# Designing a minibinder for a Methanosarcina PIN domain protein

The target, a ribonuclease PIN domain-containing protein from Methanosarcina: MDYYTKREKRRKMTSYIADSAVFIMGNCNVDSSLLITVPSVVDELKSRDAVLRFDLAKEGGLRVEWPEPEMVKEVREKAEQTRDSEELSKTDLEILAKALEHRETAVLLTDDYAVQNVAVQLGIQVKPIAQKKIKDVLIWQKQCIGCKKTFEKGDECPICGSPLKKKRKKRLKSKSHQES

The starting design, a 93-residue minibinder: MSELEREIARLRAEADREYDDFMRRYGGSDPRLVESMEYLHRLALEKIEDVRAGRLFPNEGPSEEERIVALRAFMGPALRLMRVVARRAEAQQ

Structure prediction before any mutation:
Amino acid sequence: MDYYTKREKRRKMTSYIADSAVFIMGNCNVDSSLLITVPSVVDELKSRDAVLRFDLAKEGGLRVEWPEPEMVKEVREKAEQTRDSEELSKTDLEILAKALEHRETAVLLTDDYAVQNVAVQLGIQVKPIAQKKIKDVLIWQKQCIGCKKTFEKGDECPICGSPLKKKRKKRLKSKSHQES
Amino acid sequence: MSELEREIARLRAEADREYDDFMRRYGGSDPRLVESMEYLHRLALEKIEDVRAGRLFPNEGPSEEERIVALRAFMGPALRLMRVVARRAEAQQ
Repeated sequence: MDYYTKREKRRKMTSYIADSAVFIMGNCNVDSSLLITVPSVVDELKSRDAVLRFDLAKEGGLRVEWPEPEMVKEVREKAEQTRDSEELSKTDLEILAKALEHRETAVLLTDDYAVQNVAVQLGIQVKPIAQKKIKDVLIWQKQCIGCKKTFEKGDECPICGSPLKKKRKKRLKSKSHQES
Repeated sequence: MSELEREIARLRAEADREYDDFMRRYGGSDPRLVESMEYLHRLALEKIEDVRAGRLFPNEGPSEEERIVALRAFMGPALRLMRVVARRAEAQQ
């Protein structure tokens, strides 16, 4: 088998690095045998449904792997250079590090914009957790803890000066609810 | 009937049987186990619809054989986990 043919086979054996949203949102149709995640993602799964989705994926071949410490360091350094470090959790750093270890063959599954930004800077392939029948859309917004108004970005409310906190947009109520 | 639809029918029947048997024997038991069984069954039915429609991430336009492989890869584990839930309910009686 020549080098060229070997290289094409390796590229077709893509793995997917799953952040917590893969299990929290559901309806991710990736073959579980191609999934990799990290222990800190597992620790974040609290709901019965998210745990069941994880258990099902693990039964189907999902692997849970620790990130290499040197990869975590490299991710942290890149995030600081791009001014994204304050938006990344420890779990985000570890998922990025695991994806970096497999950069040639892996795709990182995430809807988190800060994670996506750092991943692009590291040359990591990223895909959103988009499914045709996903009823829950992970939409990021900022909400003032004081006046409850929402904004697309920022750290302080321009109206009352209270902090803005990252908040997932509420699941869209059915169209029948909003239209009635 | 296509080979895909035949395999869907077979695996759907297995999932429905696991669900129906559980609900008959343990439907009034620990509500957390009942909810787990209901959810696993729903996931199985949703996967069948995704496979029928060719919604296999990231494979756009999967062949019939690829759909059958994907269906089996999901349904085997799902059925095993449904049986685990059933055994937990039995142990709690």

The target site includes a helical stretch where hydrophobic L52 and L56 lie among charged R48, D49, R53, D55 and E59. Binder helices 2 and 3 face this stretch, while the loop between them meets a patch formed by target Y16, N29, V30, L109 and K127.

All structures and outcomes here are computed, and none has been checked by experiment. Each candidate makes one substitution in the working design, the best so far, and is compared with it.

## L43M

Binder L43, in helix 2, grazes target R53 and L56. Can L43M out-bind the working design?

Result: No, it is predicted to fall far short. M43 makes no steady target contact, so flexible methionine may fill this space less securely than leucine.

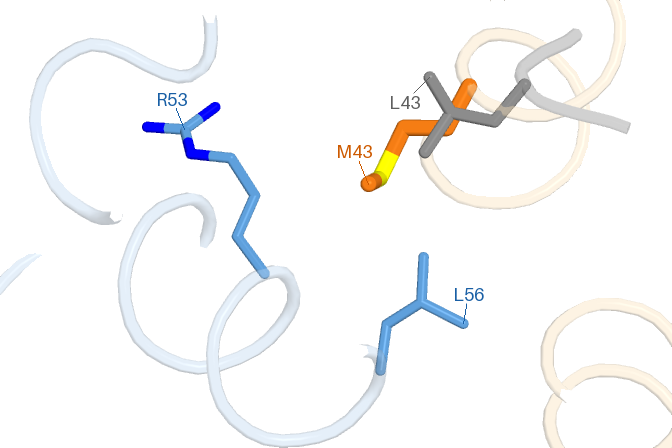
L43M beside target R53 and L56, with the old side chain gray, the new one orange and target residues blue. Only one of the repeated predictions is pictured each time, with dashes for its possible hydrogen bonds; some don't hold up in repeat predictions, and the text doesn't count them.

## K47Y

Binder K47, in helix 2, brushes target N29. Would K47Y make a stronger or a weaker binder?

Result: Much weaker, the prediction suggests. Y47 rests against N29, while binder F57 loses its contact there. The added ring may compete with the loop for N29.

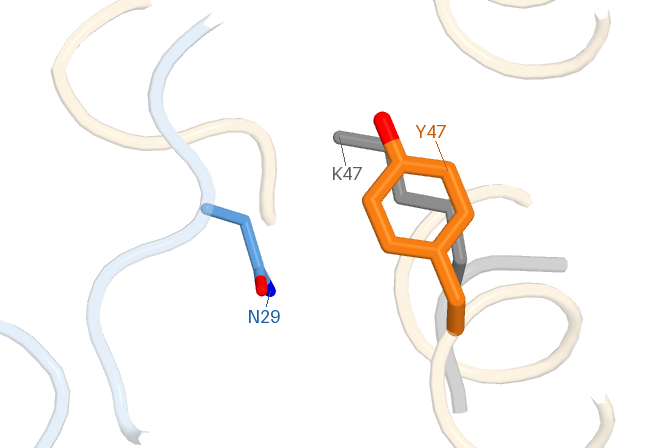
K47Y beside target N29.

## A78G

Binder A78, in helix 3, lightly contacts target L56. What's the verdict on A78G?

Result: Unfavourable, with far weaker predicted binding. The light contact survives, so contacts do not explain the drop. Glycine's flexibility may destabilize the helix.

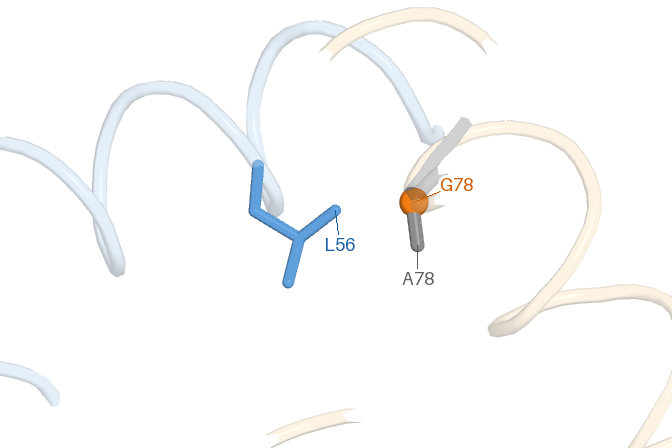
A78G beside target L56.

## D50L

Binder D50, in helix 2, hydrogen-bonds to target N29. Does D50L reduce binding?

Result: Yes, it reduces predicted binding. L50 only skims N29, and its side chain cannot form the hydrogen bond, which probably explains the loss.

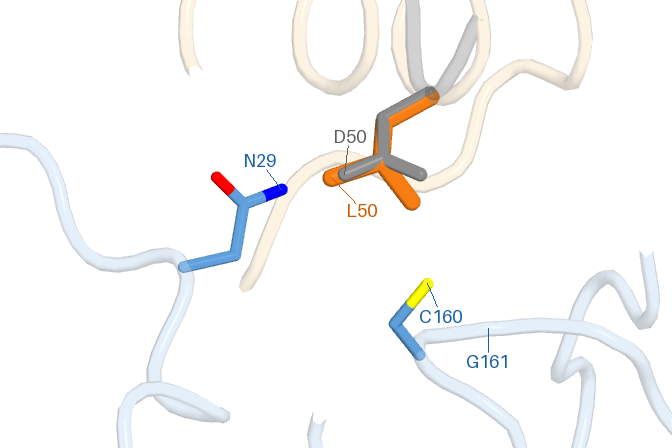
D50L with target N29, C160 and G161, the old binder overlaid on the new pose.

## R80K

Binder R80, in helix 3, lies against target E59 and forms a salt bridge with it. Can R80K out-bind the working design?

Result: No, the prediction is roughly a tie. K80 retains both interactions, suggesting that either positive side chain serves. The working design keeps R80.

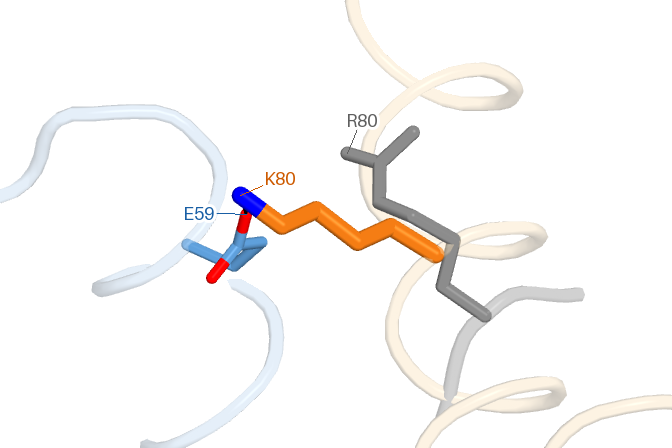
R80K beside target E59.

## F57E

Binder F57, in the loop, nestles among target Y16, N29, V30, L109 and K127. Would F57E bind more strongly or more weakly?

Result: Far more weakly, by prediction, and the binder cannot be placed reliably. A carboxylate is probably a poor replacement for an aromatic ring in this partly hydrophobic patch.

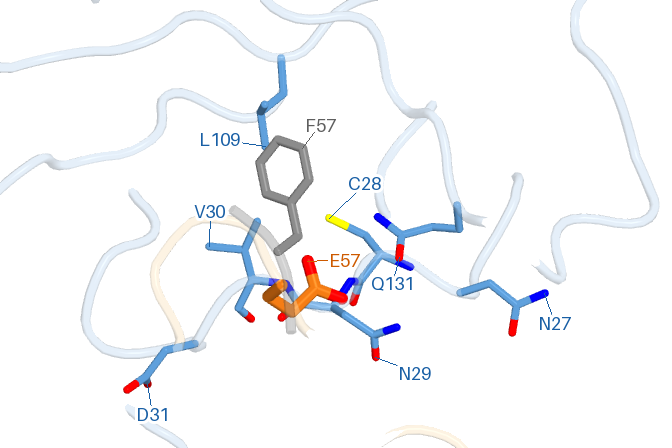
F57E overlaid on the earlier pose, with target residues including N29, V30 and L109.

## D50K

Lysine replaces binder D50, the helix 2 residue hydrogen-bonded to target N29. What's the verdict on D50K?

Result: Unfavourable, with much weaker modelled binding and no dependable placement on the target. Lysine reverses the charge and cannot accept a hydrogen bond, and either change could matter.

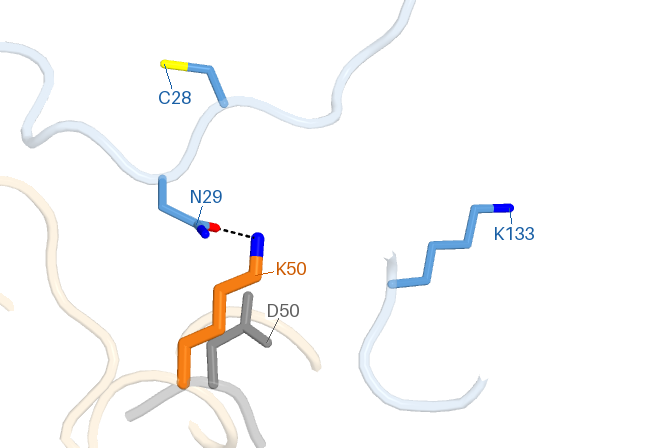
D50K with target C28, N29 and K133.

## S36L

Binder S36, in helix 2, sits against target L52. Does S36L reduce binding?

Result: Yes, predicted binding drops sharply. The binder's position becomes uncertain, so new contacts cannot be assigned. Leucine might seem a match for L52, but a bulky nonpolar group may fit poorly near charged target R48.

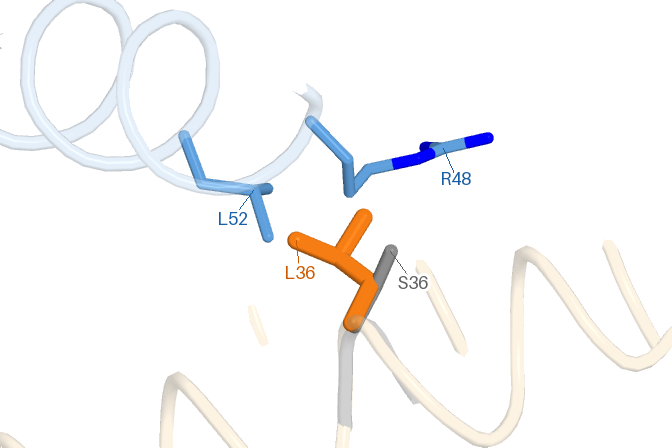
S36L overlaid on the earlier pose, with target R48 and L52.

## L43D

Aspartate replaces binder L43, in helix 2, where leucine just reaches target R53 and L56. Can L43D out-bind the working design?

Result: No, its computed binding falls far short, and no convincing bound arrangement emerges. Despite the positive R53 nearby, this position seems to need a suitably shaped hydrophobic group.

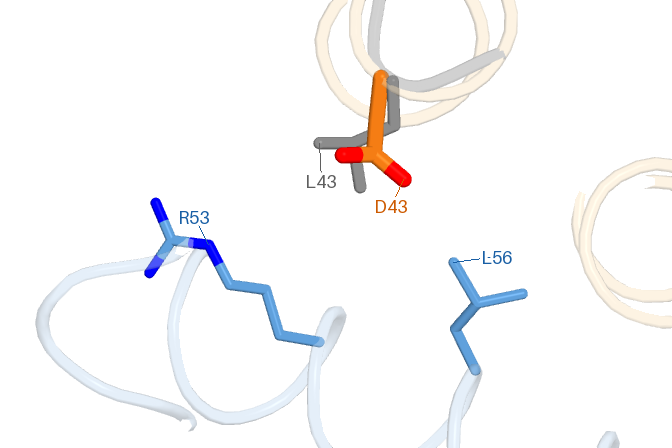
L43D overlaid on the earlier pose, with target R53 and L56.

## D50A

Alanine replaces binder D50, which hydrogen-bonds from helix 2 to target N29. Would D50A be a stronger or a weaker binder?

Result: Much weaker, it seems from the prediction. A50 hardly reaches N29, and the backbone hydrogen bond between binder R55 and N29 also disappears. Since leucine and lysine lose too, aspartate probably helps organize this polar junction.

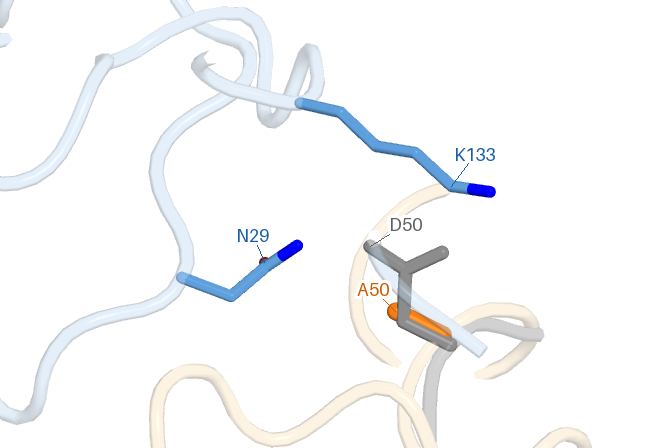
D50A with target N29 and K133.

## R80L

Binder R80, in helix 3, touches target E59 and pairs with its charge. What's the verdict on R80L?

Result: Unfavourable, as predicted binding weakens greatly. L80 still leans on E59 but forms no salt bridge. Given the tie with lysine, positive charge appears to be what counts.

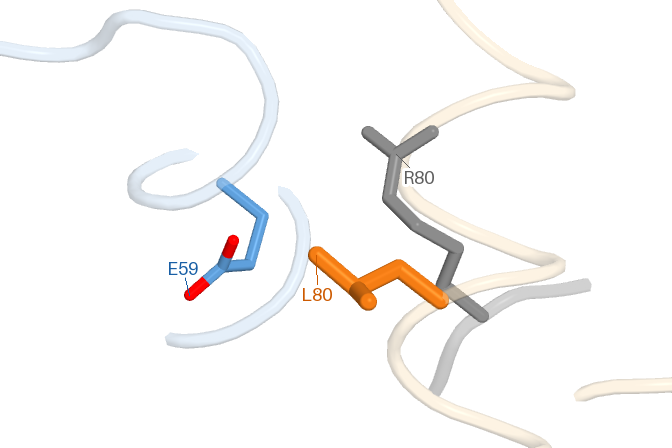
R80L beside target E59.

## S36D

Aspartate replaces binder S36, which contacts target L52 from helix 2. Does S36D reduce binding?

Result: No, it increases predicted binding, and S36D enters the working design. D36 keeps the L52 contact and adds a salt bridge to target R48. The binder shifts, and its R32 now lies against R48. The new negative charge may also ease repulsion between these arginines, which leucine could not do.

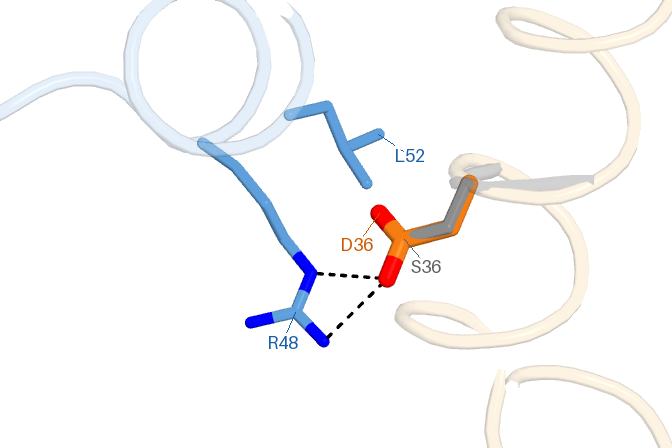
S36D with target R48 and L52, the old binder overlaid on the new pose.

## L56Q

The binder's own L56, in the loop, makes slight contact with target N29. Can L56Q out-bind the working design, now carrying S36D?

Result: No, it is predicted to fall far behind. Q56 hydrogen-bonds to N29, but the binder moves and its F57 loses contact with target Y16, V30 and K127. The new bond apparently cannot repay the lost packing.

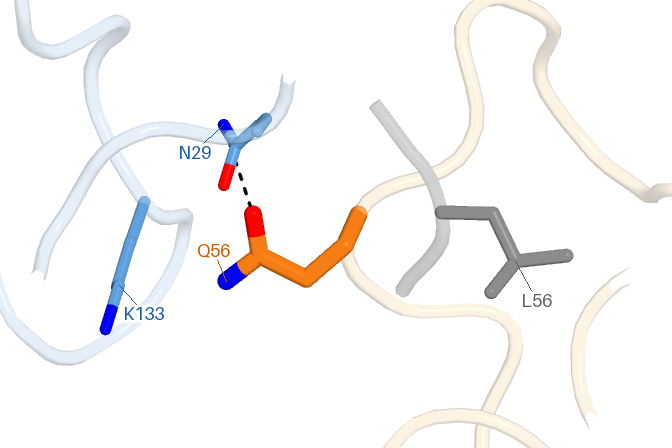
L56Q with target N29 and K133, the old binder overlaid on the new pose.

## Y39I

Binder Y39, in helix 2, lies across target D49, L52 and R53, hydrogen-bonding to R53. Would Y39I make a stronger or a weaker binder?

Result: Stronger, the prediction suggests, so Y39I joins the working design. I39 contacts target R48, D49 and L52 and gives up R53. As the binder shifts, its E35 meets target R48, its L40 meets target L56, and its R42 forms a salt bridge with target D49. Binder R32 leaves R48. The smaller side chain may let helix 2 settle more snugly, outweighing the lost hydrogen bond.

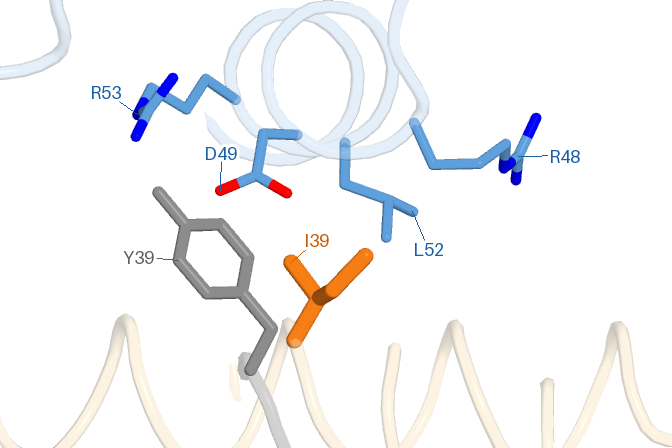
Y39I with target R48, D49, L52 and R53.

## L43W

Binder L43, in helix 2, now sits firmly against target R53 and L56. What's the verdict on L43W?

Result: Neutral. Predicted binding is about unchanged, and L43 stays. W43 keeps both contacts, binder F74 trades target L56 for N29, and binder R42 no longer lies near the like-charged R53. These changes may offset one another. Methionine and aspartate were tried in the starting design, so they are not directly comparable.

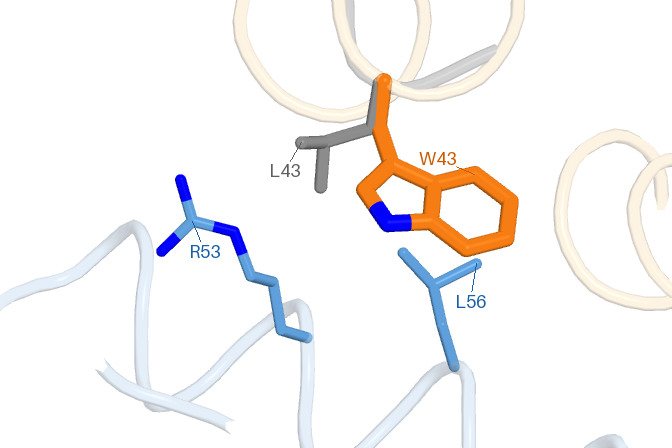
L43W beside target R53 and L56.

## R52K

Binder R52, in helix 2, has no lasting contact with the target. Does R52K reduce binding?

Result: No, predicted binding holds. K52 also stays clear of the target, which probably explains why this charge-preserving substitution matters little. The working design keeps R52.

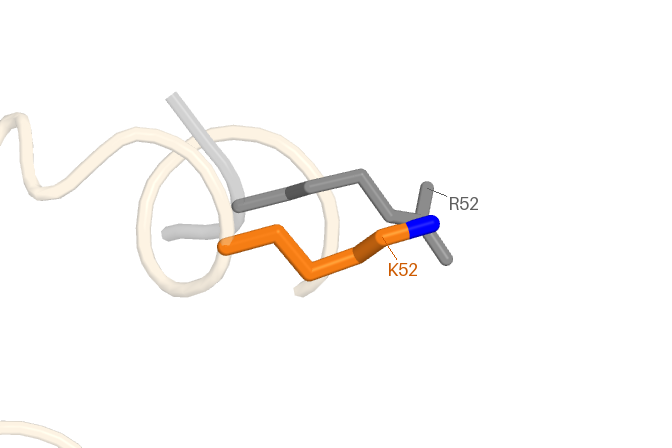
R52K, with no target residue close enough to draw.

## E60D

Binder E60, in the loop, grazes target Q131. Can E60D out-bind the working design?

Result: No, the two roughly tie in computed binding, and E60 stays. The shorter D60 loses that faint contact, which seems to contribute little.

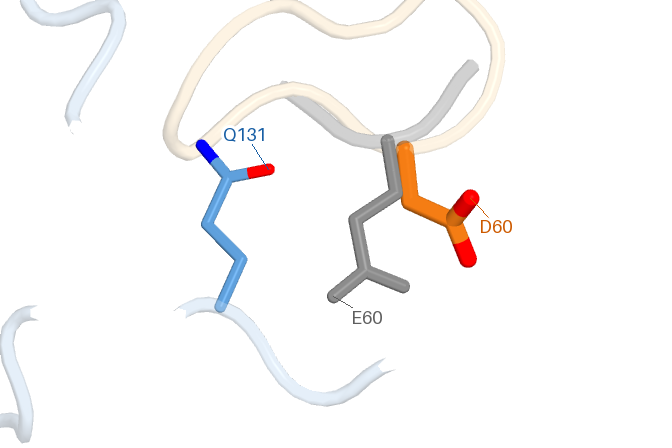
E60D with target Q131.

## The final design

The best design overall carries S36D and Y39I. It is predicted to bind far better than the start, with a confidently modelled interface.

Its sequence: MSELEREIARLRAEADREYDDFMRRYGGSDPRLVEDMEILHRLALEKIEDVRAGRLFPNEGPSEEERIVALRAFMGPALRLMRVVARRAEAQQ

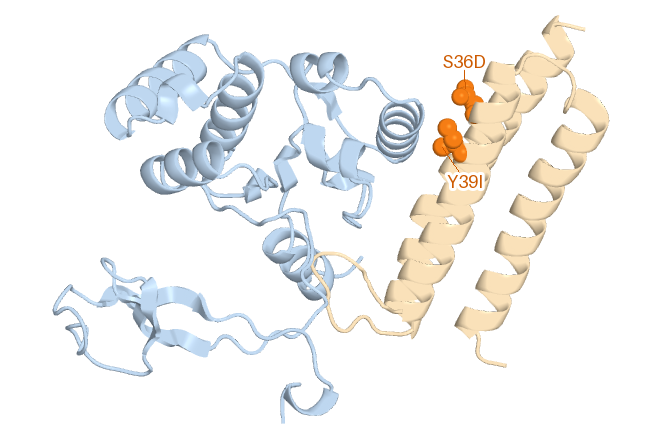
The final complex, with the target pale blue, the binder pale orange and the S36D and Y39I side chains as orange spheres.

## What this target wants from a binder

Along the target's helical stretch, the predictions favor hydrophobic packing bordered by complementary charges. Binder I39, L40, L43, F74 and L81 together cover target L52 and L56. Position 39 prefers compact isoleucine to tyrosine, while 43 accepts leucine or tryptophan in the final setting. Aspartate at binder 36 pairs with target R48, binder R42 with target D49, and arginine or lysine at binder 80 with target E59.

At the other patch, the predictions favor aromatic binder F57 seated among target Y16, V30 and L109, with binder K47, D50 and R55 hydrogen-bonded to target N29.

In the binder, they argue against replacing D50, removing the charge at 80, or placing an acid at 43 or 57. Leucine at 36, methionine at 43 and glycine at 78 also fare poorly. So do tyrosine at 47 and glutamine at 56, which each gain an interaction with target N29 while costing F57 some of its packing.